# Mutating a nanobody against a Rieske domain protein

The nanobody in this study covered a largely hydrophobic surface of strands, loops and short helical stretches on a Rieske domain-containing protein from a Pelagibacterales bacterium. All structures were modeled, and the effects on binding are computed estimates that no experiment has tested.

Target sequence: MVNSNSNIYKGYNQAKPVGYDKEISHTNFGTPGGEYLRRYWHPVALTSEVSTTPLQIKILGEDLVIFKTTKNKIGLVHKNCPHRRASLVYGKCETNGIRCCYHGWLFSPDGEILETPGEDPDSKQAEQVRKKFKLGAYPIKEFNGIVFAYMGPPEKIPHFLIMMRMKFQIL

Starting nanobody: QVQLVESGGGLVRTGGSLRLSCAASGSISSFTMFKWYRQAPGLQREWIATIMSLLVERYASSVEGRFTGSRENEETVYLYLNNLEPEDTAVYYCEVLDLRRLRSYWGQGTQVTVSS

Co-folded model of the target and the binder:
């Protein structure tokens, strides 16, 4: 479920610069090589490899988690929960998203906060939490048994089927 | 006929390093995924790394931080083994999955032996 005007996909805008190692930084966030490569859909996993057991994956220098909800929706999100930095690799995949193991926050595949246990969901405090804390997420497309992700600016997302035909020659 | 060849194994001391290579030849498509496995004597083969593209990598927790994969092109990948320990002694295998044909191919392996 990819939105071409994806203000809901916060991964690119929340990505942080990675290390000073020149070999690693040539493609990392903020480098000229990394920015070029982020403008394309990339194969990141086989569909058969993504399950309700979260899988740690490093893409373009970012530590991420790829997971599947029990309704077969795939999410690609930053590894660390924004609340207390717990790793979502240990989270539980549920019907509507992935639940962090530490305080039980639930995130959708799009990175939206769905539940913050211990907070009244209609309170101003819960509203402020949802505004303050964001889980970075990236758009996902499944095609021909392969999972693709786009990690560039959400407003620059290429048309998926055109790119598959022109760049990967799959269509 | 696709042929897949691993190379670069050998004998090294604890703390040493090796570079393994895996090269595919023959009628393989230009759209591939590589996986590295190892099998110590008497144990089951274990996955240790996946190189999906030049940009996408995954590692088993037992080797993360010590082993680094890289990909030269659609037919060739490397696995850099650093800070080797005797427990890393194994035959290392490469699998290539041709993503266009949905077929996988295996090499015969390369021996890595780490001495104390």

Numbering is sequential along each chain, without an antibody scheme. Initially, the nanobody's CDR2 ran alongside target I57 to L60, while CDR1 and CDR3 covered target P43, L46, I146 and F168. Binder K35 and R58 formed salt bridges with target E49. Each mutant was built from, and compared with, the best design so far: the working design.

## 1. F31L + E57R

F31L + E57R scored below the starting design. In CDR1, F31 had nestled among target P43, I146, F168 and I170, while E57 in CDR2 shared a backbone hydrogen bond with target K58. The mutant could not be placed reliably, but leucine may have filled the hydrophobic patch less fully.

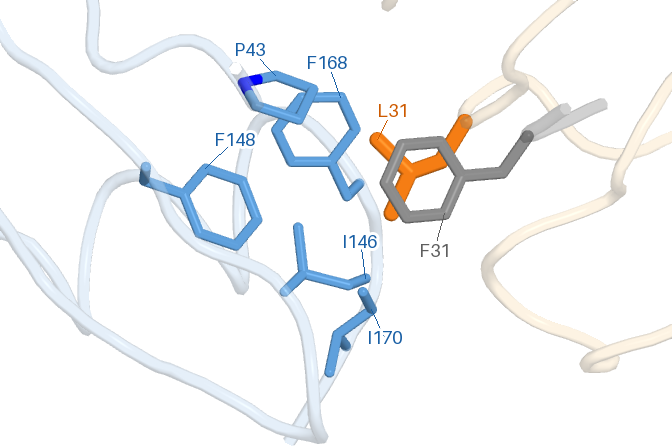
F31L beside target P43, I146 and F168, with the old side chain gray, the new one orange and target residues blue. The close-ups each come from a single predicted structure, whose polar contacts are dashed; some don't hold up in repeat predictions, and the text doesn't count them.

## 2. F31D + L55A

F31D + L55A was predicted to be deleterious. Binder L55 had rested against target L37, H42 and L60. No dependable pose emerged, though shortening that leucine and putting a charge in F31's nonpolar surroundings were both plausible costs.

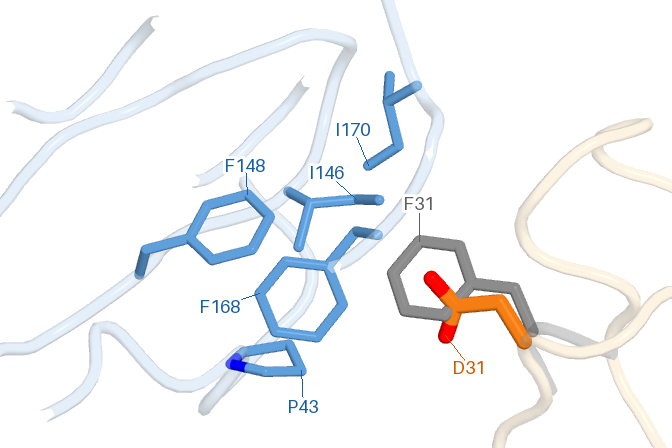
F31D laid onto the earlier pose, near target P43, I146 and F168.

## 3. R58W + R100Y

R58W + R100Y was predicted to impair binding. The arginines had hydrogen-bonded to the backbones of target V44 and F168, respectively. Tryptophan could not reproduce R58's salt bridge to target E49, a possible penalty, although the new contacts were uncertain.

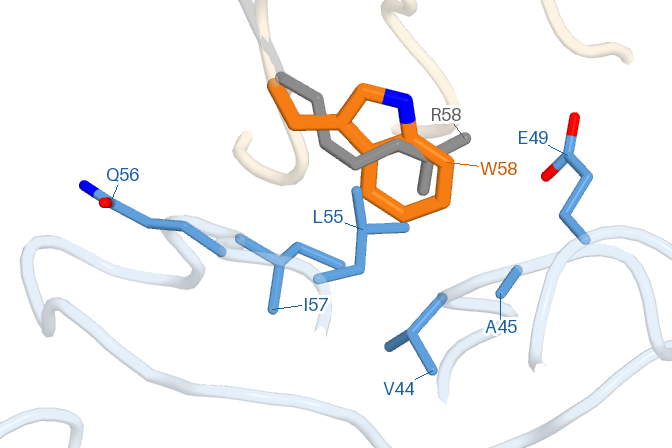
R58W near target V44, E49 and I57.

## 4. R100V + L102M

R100V + L102M was predicted to be beneficial and became the working design. In CDR3, position 100 traded its hydrogen bond for light contact with target N144, K167, F168 and L171. M102 grazed target N144, whereas leucine had made no lasting contact. These faint interactions did not clearly explain the gain.

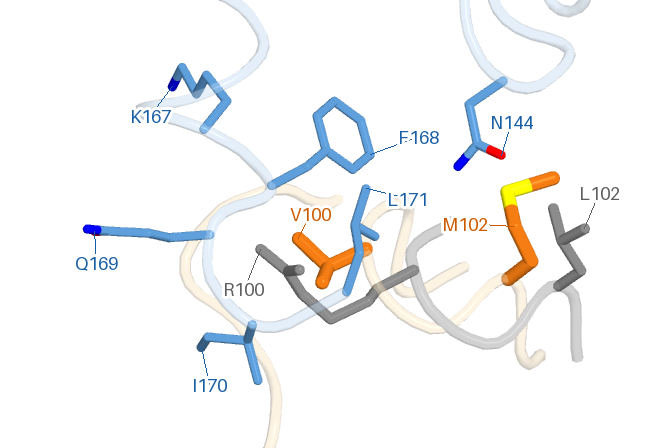
R100V + L102M near target N144, K167, F168 and L171.

## 5. L97E + L99S

L97E + L99S scored far below the working design. These CDR3 leucines had covered target L46 and I146, respectively. The mutant's placement was unresolved, but charged or small polar side chains probably made poor partners for that greasy surface.

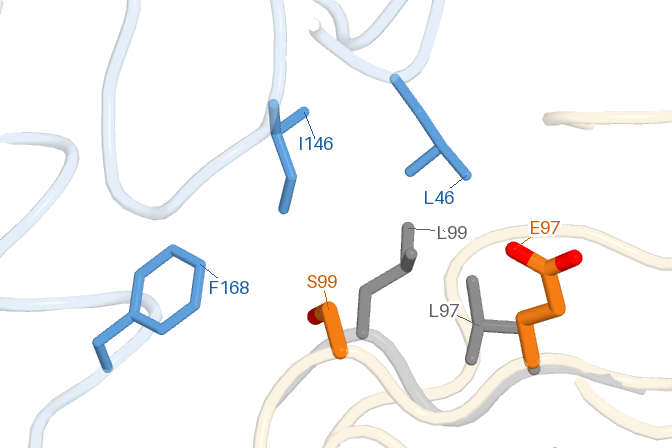
L97E + L99S laid onto the earlier pose, with target L46, I146 and F168.

## 6. L55I + L97I

L55I + L97I was predicted to improve binding, and both mutations were kept. In the preceding model, binder L55 had retained only its backbone hydrogen bond to target L60. I55 added packing against target H42, I59 and L60, while I97 loosened contact with target L46. A better fit at 55 was plausible, though neither mutation was tested alone.

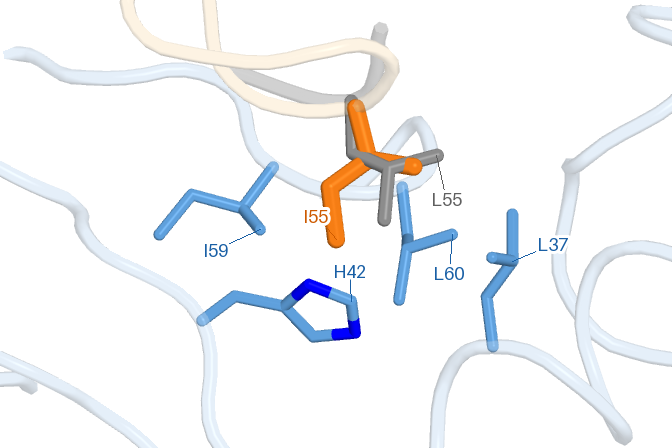
L55I among target L37, H42, I59 and L60.

## 7. E57F

E57F scored above the working design and was carried forward. The backbone hydrogen bond to target K58 persisted, while glutamate's packing against that lysine disappeared. Phenylalanine gained no contact that would explain the improvement.

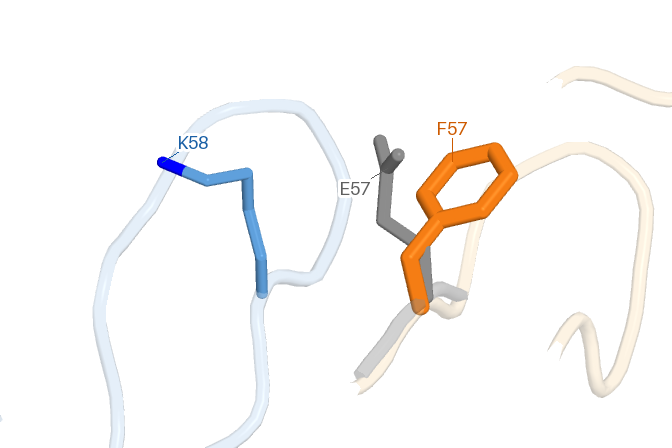
E57F beside target K58.

## 8. F31D + L99R

F31D + L99R was predicted to be strongly deleterious. Both original residues had leaned on target I146. The nanobody adopted a different pose, with salt bridges from D31 to target R39 and K156, and from R99 to target E35. R99 also lay near the like-charged target K156. The new ion pairs apparently could not replace the hydrophobic contacts.

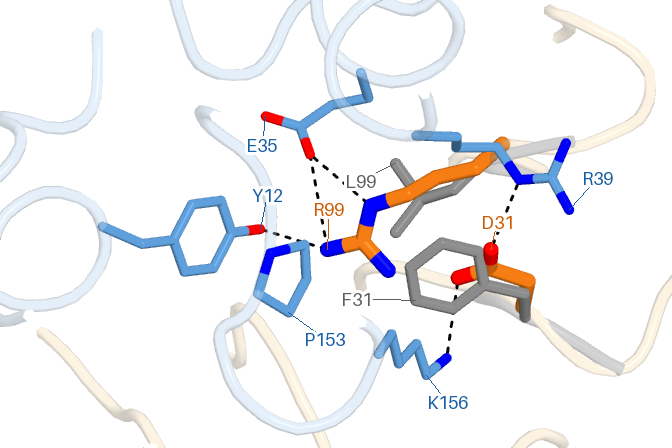
F31D + L99R near target E35, R39 and K156, with the old binder laid onto the new pose.

## 9. K35R + L99M

K35R + L99M was predicted to be neutral and was not adopted. Arginine preserved the salt bridge to target E49, and methionine still lay against target I146. Conserving positive charge at one site and a flexible nonpolar chain at the other seemed sufficient.

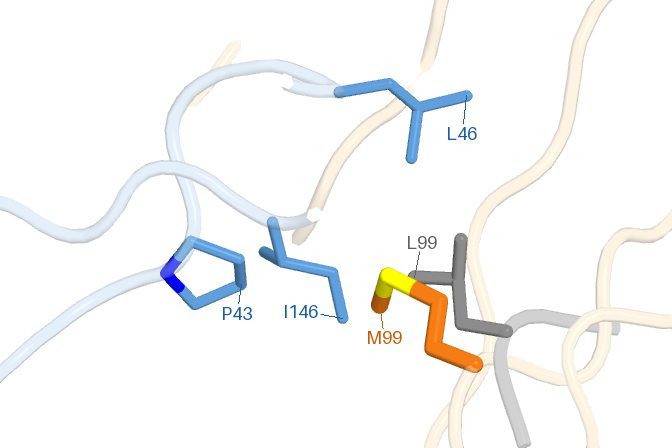
L99M near target P43, L46 and I146.

## 10. F57I + L99Y

F57I + L99Y scored far below the working design. Without a trustworthy pose, the fates of the backbone bond from 57 to target K58 and the contact from 99 to target I146 were unknown. Tyrosine may have been too bulky for leucine's place.

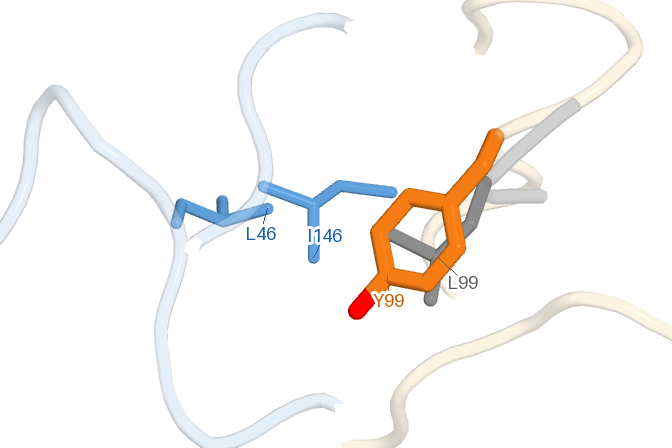
L99Y laid onto the earlier pose, beside target L46 and I146.

## 11. F31M + R58E

F31M + R58E was predicted to impair binding severely. F31 had engaged target P43, I146, F148, K167 and F168, but methionine only brushed I146 and I170. Position 58 kept its contact with target I57. Lost aromatic packing, a negative charge near target E49, or both could have been responsible.

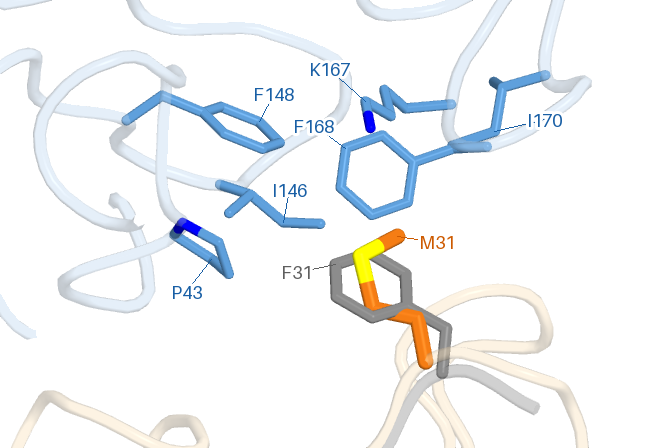
F31M among target P43, I146, F148 and F168.

## 12. V56T + R101T

V56T + R101T was predicted to be beneficial and entered the working design. Threonine, branched like valine, kept position 56 against target V44 and I59 and also reached target I57. Position 101 made no persistent target contact before or after, although an indirect contribution remained possible.

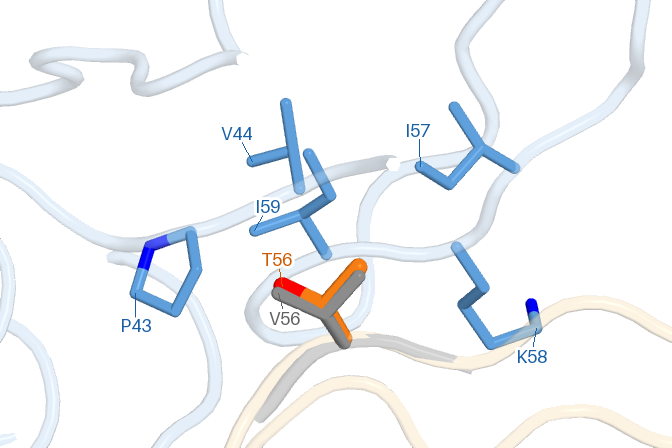
V56T beside target V44, I57 and I59.

## 13. S53A + F57L

S53A + F57L scored far below the working design. Alanine lost serine's slight contact with target P43, while L57 kept the backbone bond to target K58. Elsewhere, binder L99 gained contact with target P43, but I55 lost its backbone bond to target L60, suggesting that CDR2 sat less well.

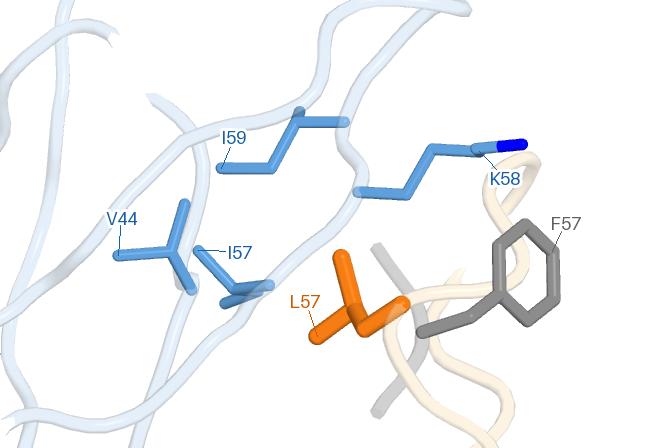
F57L near target V44, I57, K58 and I59.

## 14. K35Y + F57Q

K35Y + F57Q was predicted to be highly deleterious. Tyrosine replaced the salt bridge to target E49 with a hydrogen bond and packing, and Q57 maintained the backbone bond to target K58. Binder I55 gained target L37, while F31 lost target I146. Losing the charge pair and loosening F31 may both have mattered.

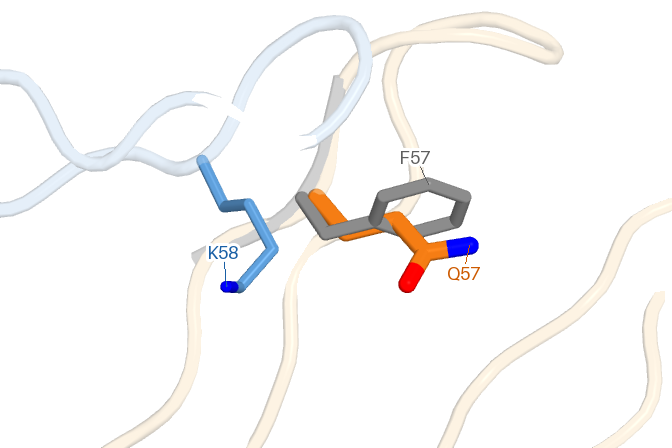
F57Q beside target K58.

## 15. K35F + L99I

K35F + L99I was predicted to impair binding greatly. The model gave no reliable arrangement, but phenylalanine could not supply lysine's salt bridge to target E49. Isoleucine's different branching might also have disturbed contact with target I146.

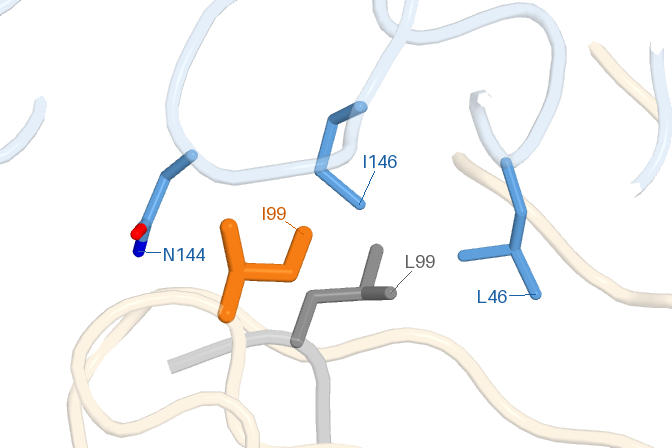
L99I laid onto the earlier pose, near target L46, N144 and I146.

## 16. S53T + I55W

S53T + I55W scored below the working design. T53 met target P43 more firmly than serine had. W55 kept target H42 and L60, including the backbone bond, but exchanged target I59 for L37. The large ring perhaps fitted less well than isoleucine.

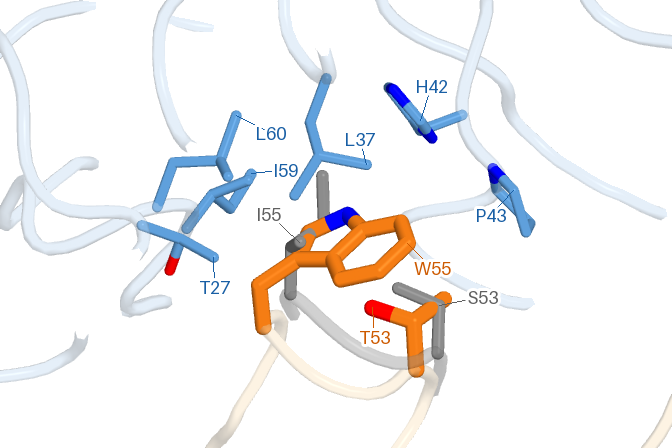
S53T + I55W among target L37, H42, P43, I59 and L60.

## 17. L54F + F57D

L54F + F57D was predicted to be strongly deleterious. Position 54 lost its light touch on target L37, and D57 merely grazed target K58, without the backbone bond. Framework E64 also lost its hydrogen bond to target Q56. New contacts from binder I55 to target L37 and binder R58 to the target V44 backbone apparently did not compensate.

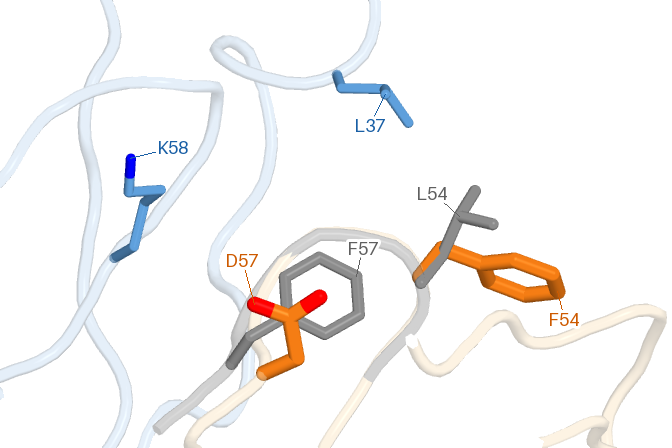
L54F + F57D near target L37 and K58.

## What this target wants from a binder

The best design was mutant 12, which carried L55I + V56T + E57F + L97I + R100V + R101T + L102M and scored far above the start.

Final nanobody: QVQLVESGGGLVRTGGSLRLSCAASGSISSFTMFKWYRQAPGLQREWIATIMSLITFRYASSVEGRFTGSRENEETVYLYLNNLEPEDTAVYYCEVIDLVTMRSYWGQGTQVTVSS

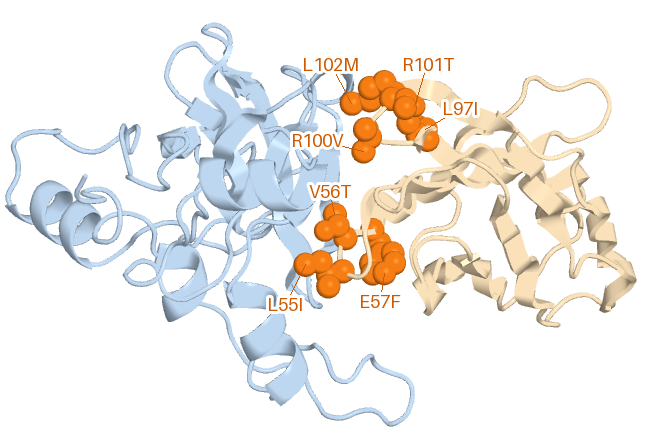
The final complex, with the target pale blue, the nanobody pale orange and side chains changed from the start as orange spheres.

The predictions favored hydrophobic cover around target P43, L46, I146 and F168. In the confidently modeled final interface, aromatic F31 supplied this together with binder M33, M52, L99, V100 and M102. Methionine also appeared tolerable at 99.

Along CDR2, they favored backbone hydrogen bonds from binder 55 and 57 to target L60 and K58, with compact, branched I55 and T56 against target I59. Phenylalanine was preferred at 57, for reasons the contacts left open. Positive side chains at binder 35 and 58 paired with target E49, and binder E64 hydrogen-bonded to target Q56.

The changes to avoid, all inferred from paired mutations, were replacing F31 or F57, removing the positive charge at 35 or 58, and putting polar, charged or aromatic side chains at 99.